A binder for this site on the host range and adsorption protein has to cover exposed leucines, isoleucines and tryptophans while living alongside the charged side chains around them. Nonpolar surface gains from burial, whereas a charge pays for leaving water unless it finds a partner.

The target sequence was: MITLKKAGGIGRSLAILWAWERLEKPDDFDDWTEWANHVDRIMDDSELDERLVLSNGEPIGYIAYDFGECIHRIGTIMNISMMVMKPGHKMTREVWSAIRERAVHESCSWVARGQHLPGGHMKTIYTEV

The starting design, a 63-residue helical minibinder, was: MSFFEKVIKEVKKYIRKAKDYEKQNEEDDPSDKEKIEDIILAISILIELLVRFFKLLIKEAKQ

The predicted pose of the binder on its target:
């Protein structure tokens, strides 16, 4: 059973460590503490909804998102700003389904997330809900 | 800042964050069962944080 639960500050910190362990941290930062403090500052000033992804009550992932509109698409978009899976876990269909159900509950038409590409590029993937 | 000072700072940061998590959950849904489940979750998150953090520090010390 996949559920989404409010992460709180300790859930965010766990996700930052997961990302660091998976080598998904930005190059600008020399150590985990520096990056974690930067993320905390940004996220504390945001209105992002931060959720732990629980599998039978066990944290296996984290997402941070908000809702908005853009000029290129009709309807509300769920914008995922940060998404991290626990090492050894991946973005399964069940995890994605839980995210989509949250987006449907909030009357979103799209879910947007970033995908890292070779060479330091990034694209935004829009998935119709 | 020495290696041990960094560790102590991070432990204090996580203790503060765990208190914030507990306070936040009490405001959202205060039933006795849900409070206990939230506390268990917070403790499990803190334990995993400490384990993974010490693993990171050991890895960095080997370099």

All structures and binding changes described here were computed, and none was measured in the lab. Each round made one swap in the best design so far and was judged against that design.

The first round made R52→M in the binder's second helix. The arginine had lain against target W18 and P87 and formed a salt bridge with target E21, though it also sat near the positive target K86. The variant ranked worse, and its placement on the target became uncertain. Methionine can pack but cannot pair with a carboxylate, so the lost bridge probably outweighed any relief from repulsion.

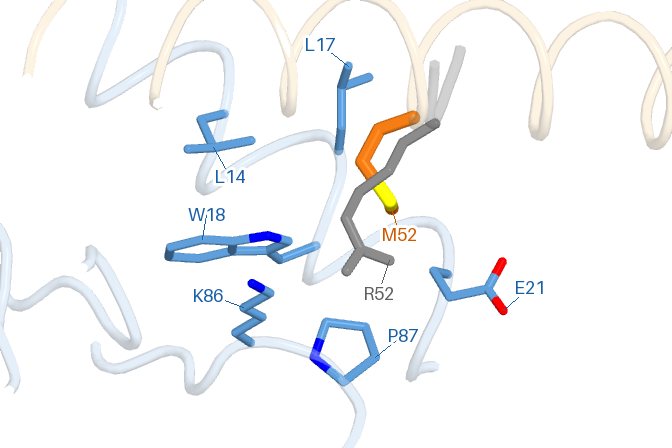
R52→M near target W18, E21, K86 and P87, with the old side chain gray, the new one orange and target residues blue. These views use one predicted model apiece and draw its polar contacts as dashes; only those that persist from model to model count as bonds in the text.

Round 2 tried K13→M in the first helix, where the lysine had no lasting contact with the target. The ranking hardly moved. Methionine found no partner either, and a new hydrogen bond from binder E10 to target S13 brought no evident benefit.

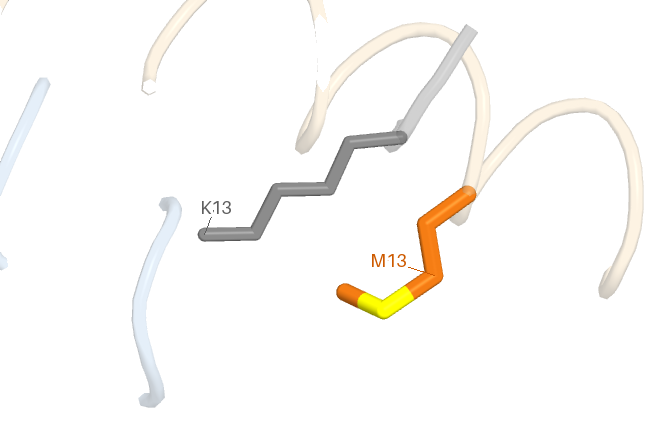
K13→M, with the old binder overlaid on the new pose and no target residue close enough to draw.

In round 3, Y14→K replaced a first-helix tyrosine that only grazed target I10. Predicted binding stayed about level. The lysine leaned on target W32, while binder K17 and Y21 reached the target around S13, K6 and G8, but these added contacts did not amount to an advantage.

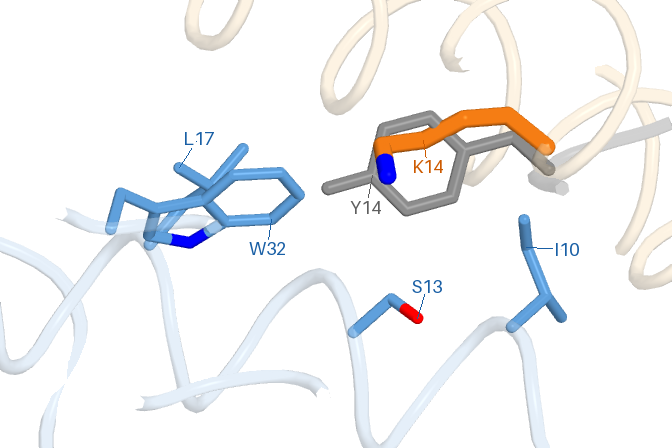
Y14→K near target I10, S13, L17 and W32.

Round 4 applied K17→M to a first-helix lysine that made no consistent contact. This was neither a better nor a poorer predicted binder, and the methionine likewise stayed clear of the target.

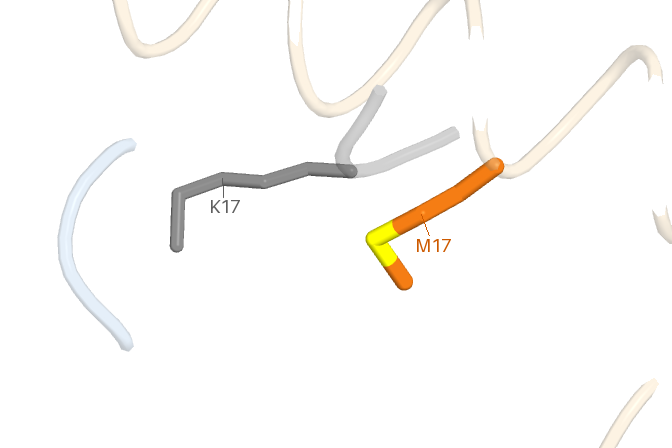
K17→M, with the old binder overlaid on the new pose and no target residue in range.

Round 5 reversed a charge with R52→E, replacing the arginine that rested on target W18 and bridged to target E21. The swap was predicted to destabilize the complex, and no reliable pose emerged. Glutamate might have suited target K86, but it would repel target E21. Together with the methionine result, this suggested that the position needed its positive charge.

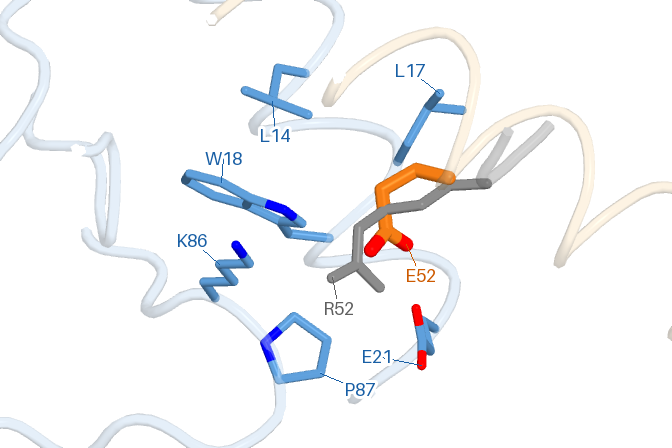
R52→E near target W18, E21, K86 and P87.

Q24→I, in round 6, altered a first-helix glutamine with no steady hold on the target. The design ranked about the same. Isoleucine made no lasting contact, so it apparently had no target surface to bury.

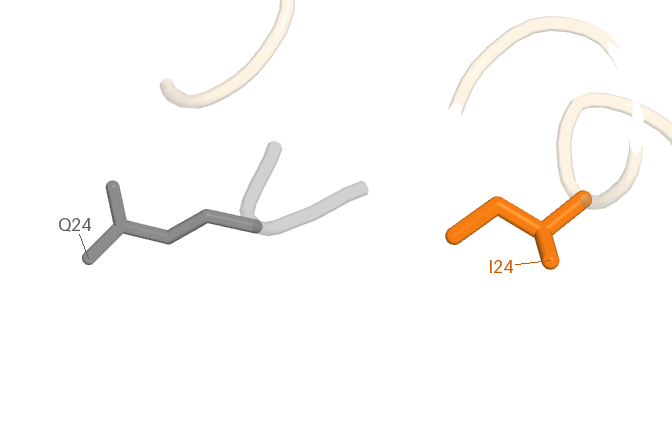
Q24→I, with the old binder overlaid on the new pose and no target residue nearby.

Round 7 enlarged another first-helix residue without a target partner, through A18→V. Predicted stability was essentially unchanged, and the valine also remained out of contact.

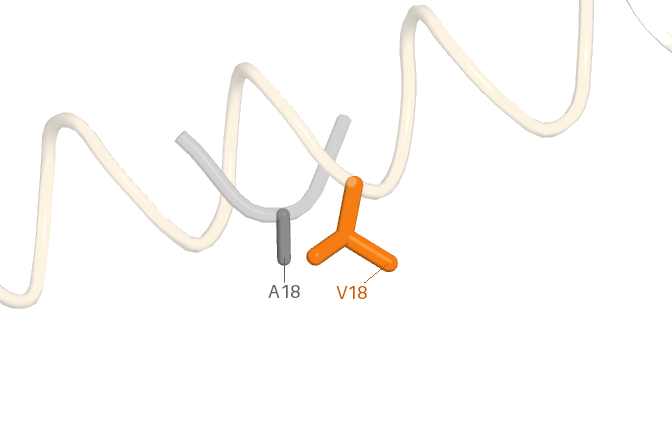
A18→V, with the old binder overlaid on the new pose and no target residue close enough to show.

Round 8 made D28→Y at the far end of the first helix, where the aspartate was not engaging the target. The outcome was a near tie. Even the much larger ring established no contact.

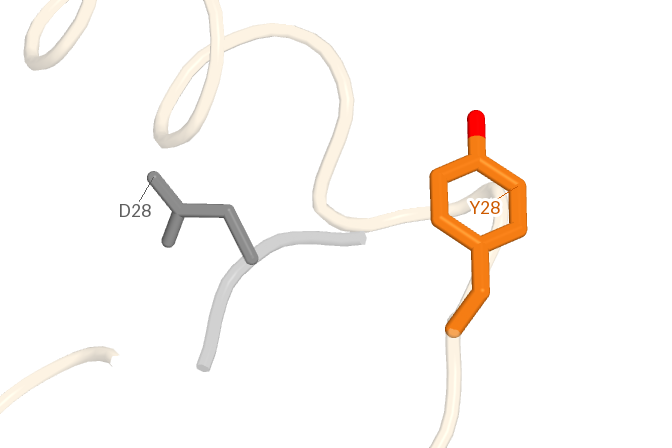
D28→Y, with the old binder overlaid on the new pose and no target residue in range.

Round 9 returned to the unengaged glutamine with Q24→H. The ranking held roughly steady. Histidine, like isoleucine, found no partner, suggesting that this position had little say in binding.

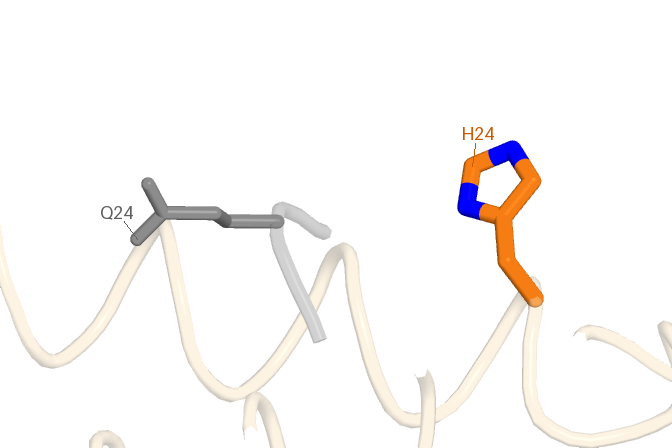
Q24→H, with the old binder overlaid on the new pose and no target residue nearby.

In round 10, I45→R replaced a second-helix isoleucine nestled against target I10, L52 and P59. The result was a poorer predicted binder with no dependable pose. A long, charged side chain probably fitted badly into a nonpolar patch that had accommodated a compact one.

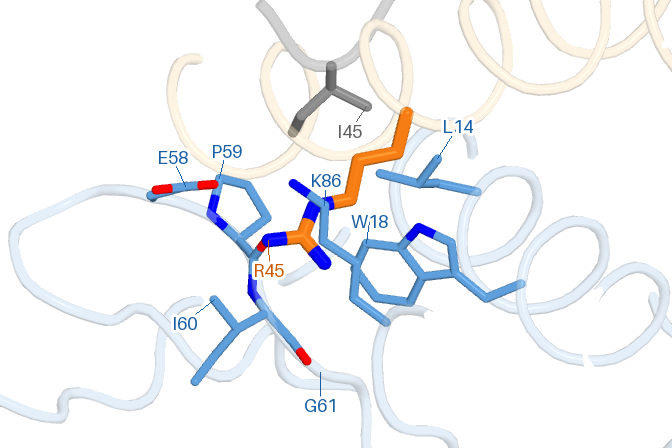
I45→R, with the variant overlaid on the earlier pose, near target L14, W18, E58, P59 and K86.

Round 11 made L49→R one helical turn along, where the leucine covered target S13, L14 and L17. It ranked worse, and the binder could not be placed with confidence. The likely cost was trading nonpolar packing for a charge with no acidic partner among those residues.

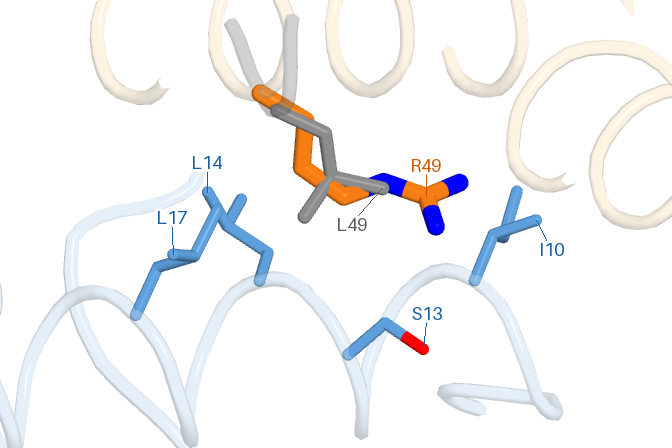
L49→R near target I10, S13, L14 and L17.

Round 12 introduced V7→Y early in the first helix, where the valine had no regular contact with the target. The variant was a far better predicted binder and became the best design so far. The tyrosine made no steady contact either. Elsewhere, the backbone of binder M1 gained a hydrogen bond to target N37, and binder L49 lost touch with target L17. These changes did not explain so large a gain, though the ring may have altered how the binder's helices sat.

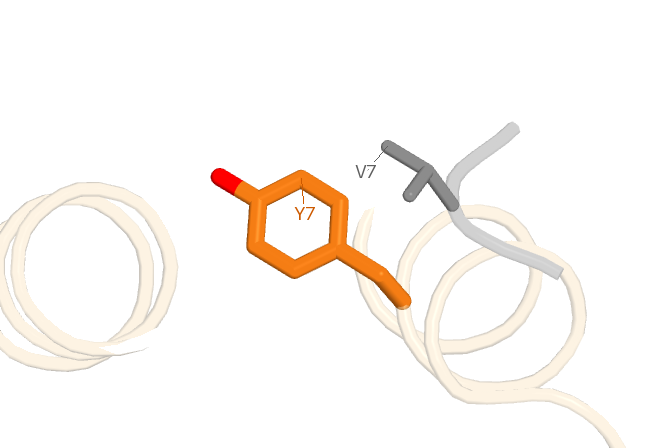
V7→Y, with the old binder overlaid on the new pose and no target residue close enough to draw.

With Y7 in place, round 13 tested E48→L in the second helix. The glutamate had packed against target L14, hydrogen-bonded to target W18 and formed a salt bridge with target K86. The swap was predicted to destabilize the complex greatly, leaving its geometry in doubt. Leucine could supply packing but neither polar interaction, which probably accounted for the loss.

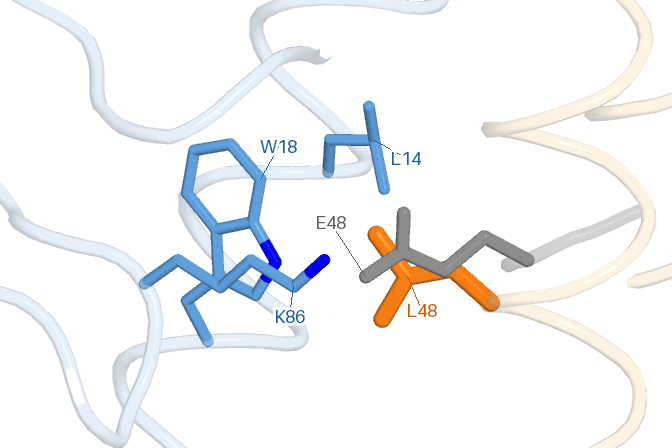
E48→L near target L14, W18 and K86.

Round 14 tried I45→Y, at an isoleucine that now sat against target I10, L14 and L52. This design ranked far worse and had no trustworthy pose. Since an uncharged ring had fared poorly as well as arginine, limited room seemed a likelier common cause than charge alone.

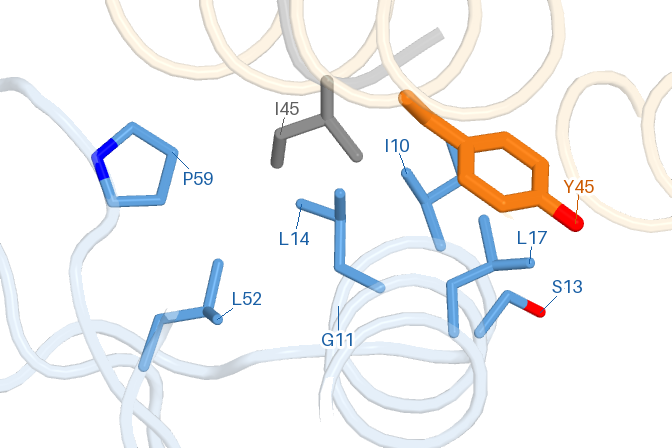
I45→Y near target I10, L14, L17, L52 and P59.

In round 15, F53→N replaced a second-helix phenylalanine that lay against target W32. The design ranked far better, and N53 was carried forward with Y7. Asparagine still touched target W32, but the binder shifted. Binder K6 exchanged its salt bridge to target D40 for one to target D31 and also met target T33. Binder E10 settled against target W32 as binder F3 left it, and the hydrogen bond from binder M1 disappeared. The smaller side chain may have allowed the first helix to seat more favorably.

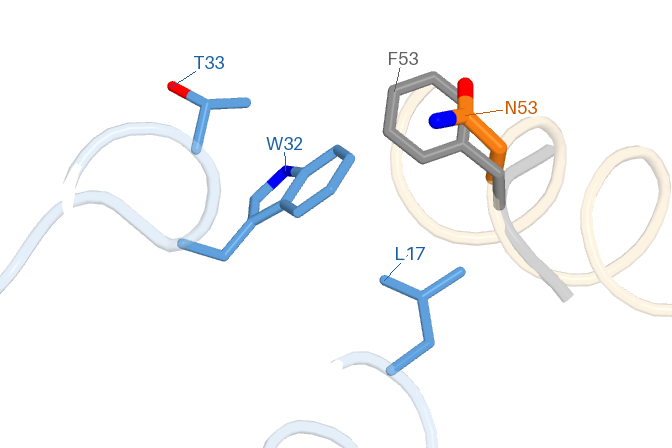
F53→N near target L17, W32 and T33.

Round 16 repeated L49→R in this shifted complex, where the leucine contacted target I10, S13, L14 and L17. The variant was a much poorer predicted binder, again without a credible pose. The rearrangement had apparently made this patch no more hospitable to arginine.

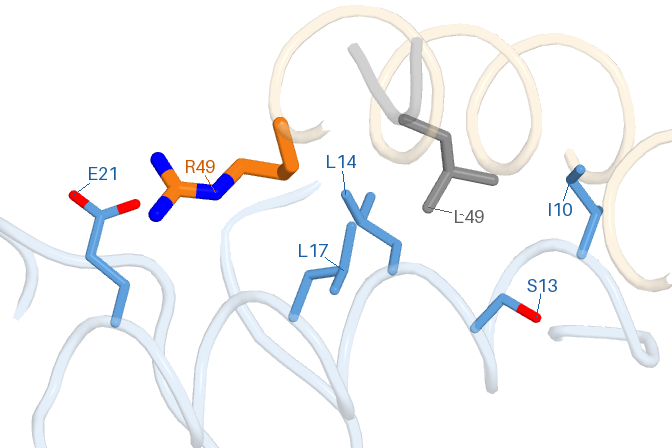
L49→R, with the variant overlaid on the earlier pose, near target I10, S13, L14, L17 and E21.

Round 17 shortened the same leucine with L49→A, removing most of the side chain that covered those target residues. It ranked worse. Alanine only brushed target I10, L14 and L17. Binder Y14 moved against target I10 and L17, and binder I45 against target L52, but binder E10 lost target W32 and T33, and binder K13 lost a salt bridge to target D40. Taken with the arginine results, this implied a need for both bulk and nonpolar character.

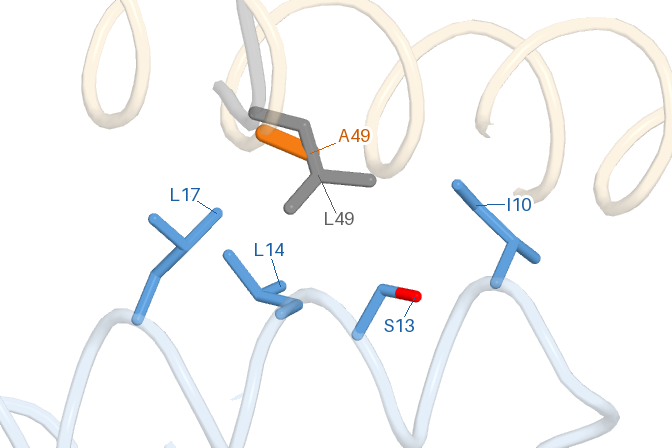
L49→A near target I10, S13, L14 and L17.

Round 18 made K17→R. By now this lysine packed against target G9 and I10, hydrogen-bonded to target S13 and the G9 backbone, and bridged to target D40, with the positive target R12 nearby. The swap was predicted to stabilize the complex and was kept. Arginine retained the same partners, while binder I45 gained target P59 and binder E10 lost target T33. Its broad guanidinium group may have served several hydrogen-bond acceptors better than lysine's amine could. The neutral methionine result did not conflict with this, since that swap came when the position was unengaged.

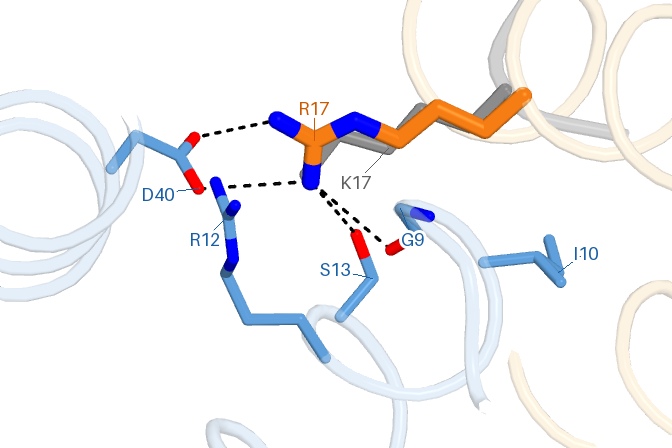
K17→R near target G9, I10, R12, S13 and D40.

The best design overall combined V7→Y, F53→N and K17→R, ranked far better than the start and had a confidently predicted interface. Its sequence was: MSFFEKYIKEVKKYIRRAKDYEKQNEEDDPSDKEKIEDIILAISILIELLVRNFKLLIKEAKQ

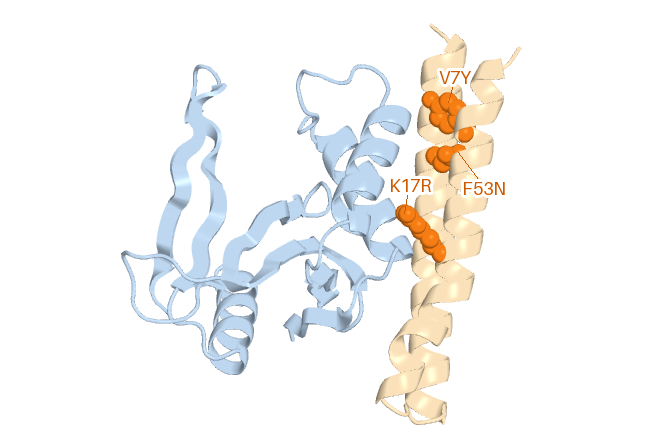
The whole final complex, with the target pale blue, the binder pale orange and the side chains that differ from the start as orange spheres.

For this target, the predictions favored a snug nonpolar center flanked by matched charges. On the binder's second helix, I45 and L49 supplied medium-sized aliphatic side chains for the patch around target I10, L14 and L17. Beside them, the acidic binder E48 paired with target K86 and W18, and the basic binder R52 with target E21. Binder D38, L41 and L56 extended this face but were never varied.

On the first helix, the predictions favored arginine at 17, facing target G9, S13 and D40, and tyrosine at 7, which in the final complex packed against and hydrogen-bonded to target W32. Binder K6, K13, Y21 and D28 also joined that interface, so positions that had been indifferent early on could not be assumed free in the final pose. At binder position 53, near target W32, the small polar asparagine was preferred to phenylalanine. The changes to avoid were arginine at binder position 45 or 49, a bulky ring at 45, a stub of a side chain at 49, and loss of the native charge at 48 or 52.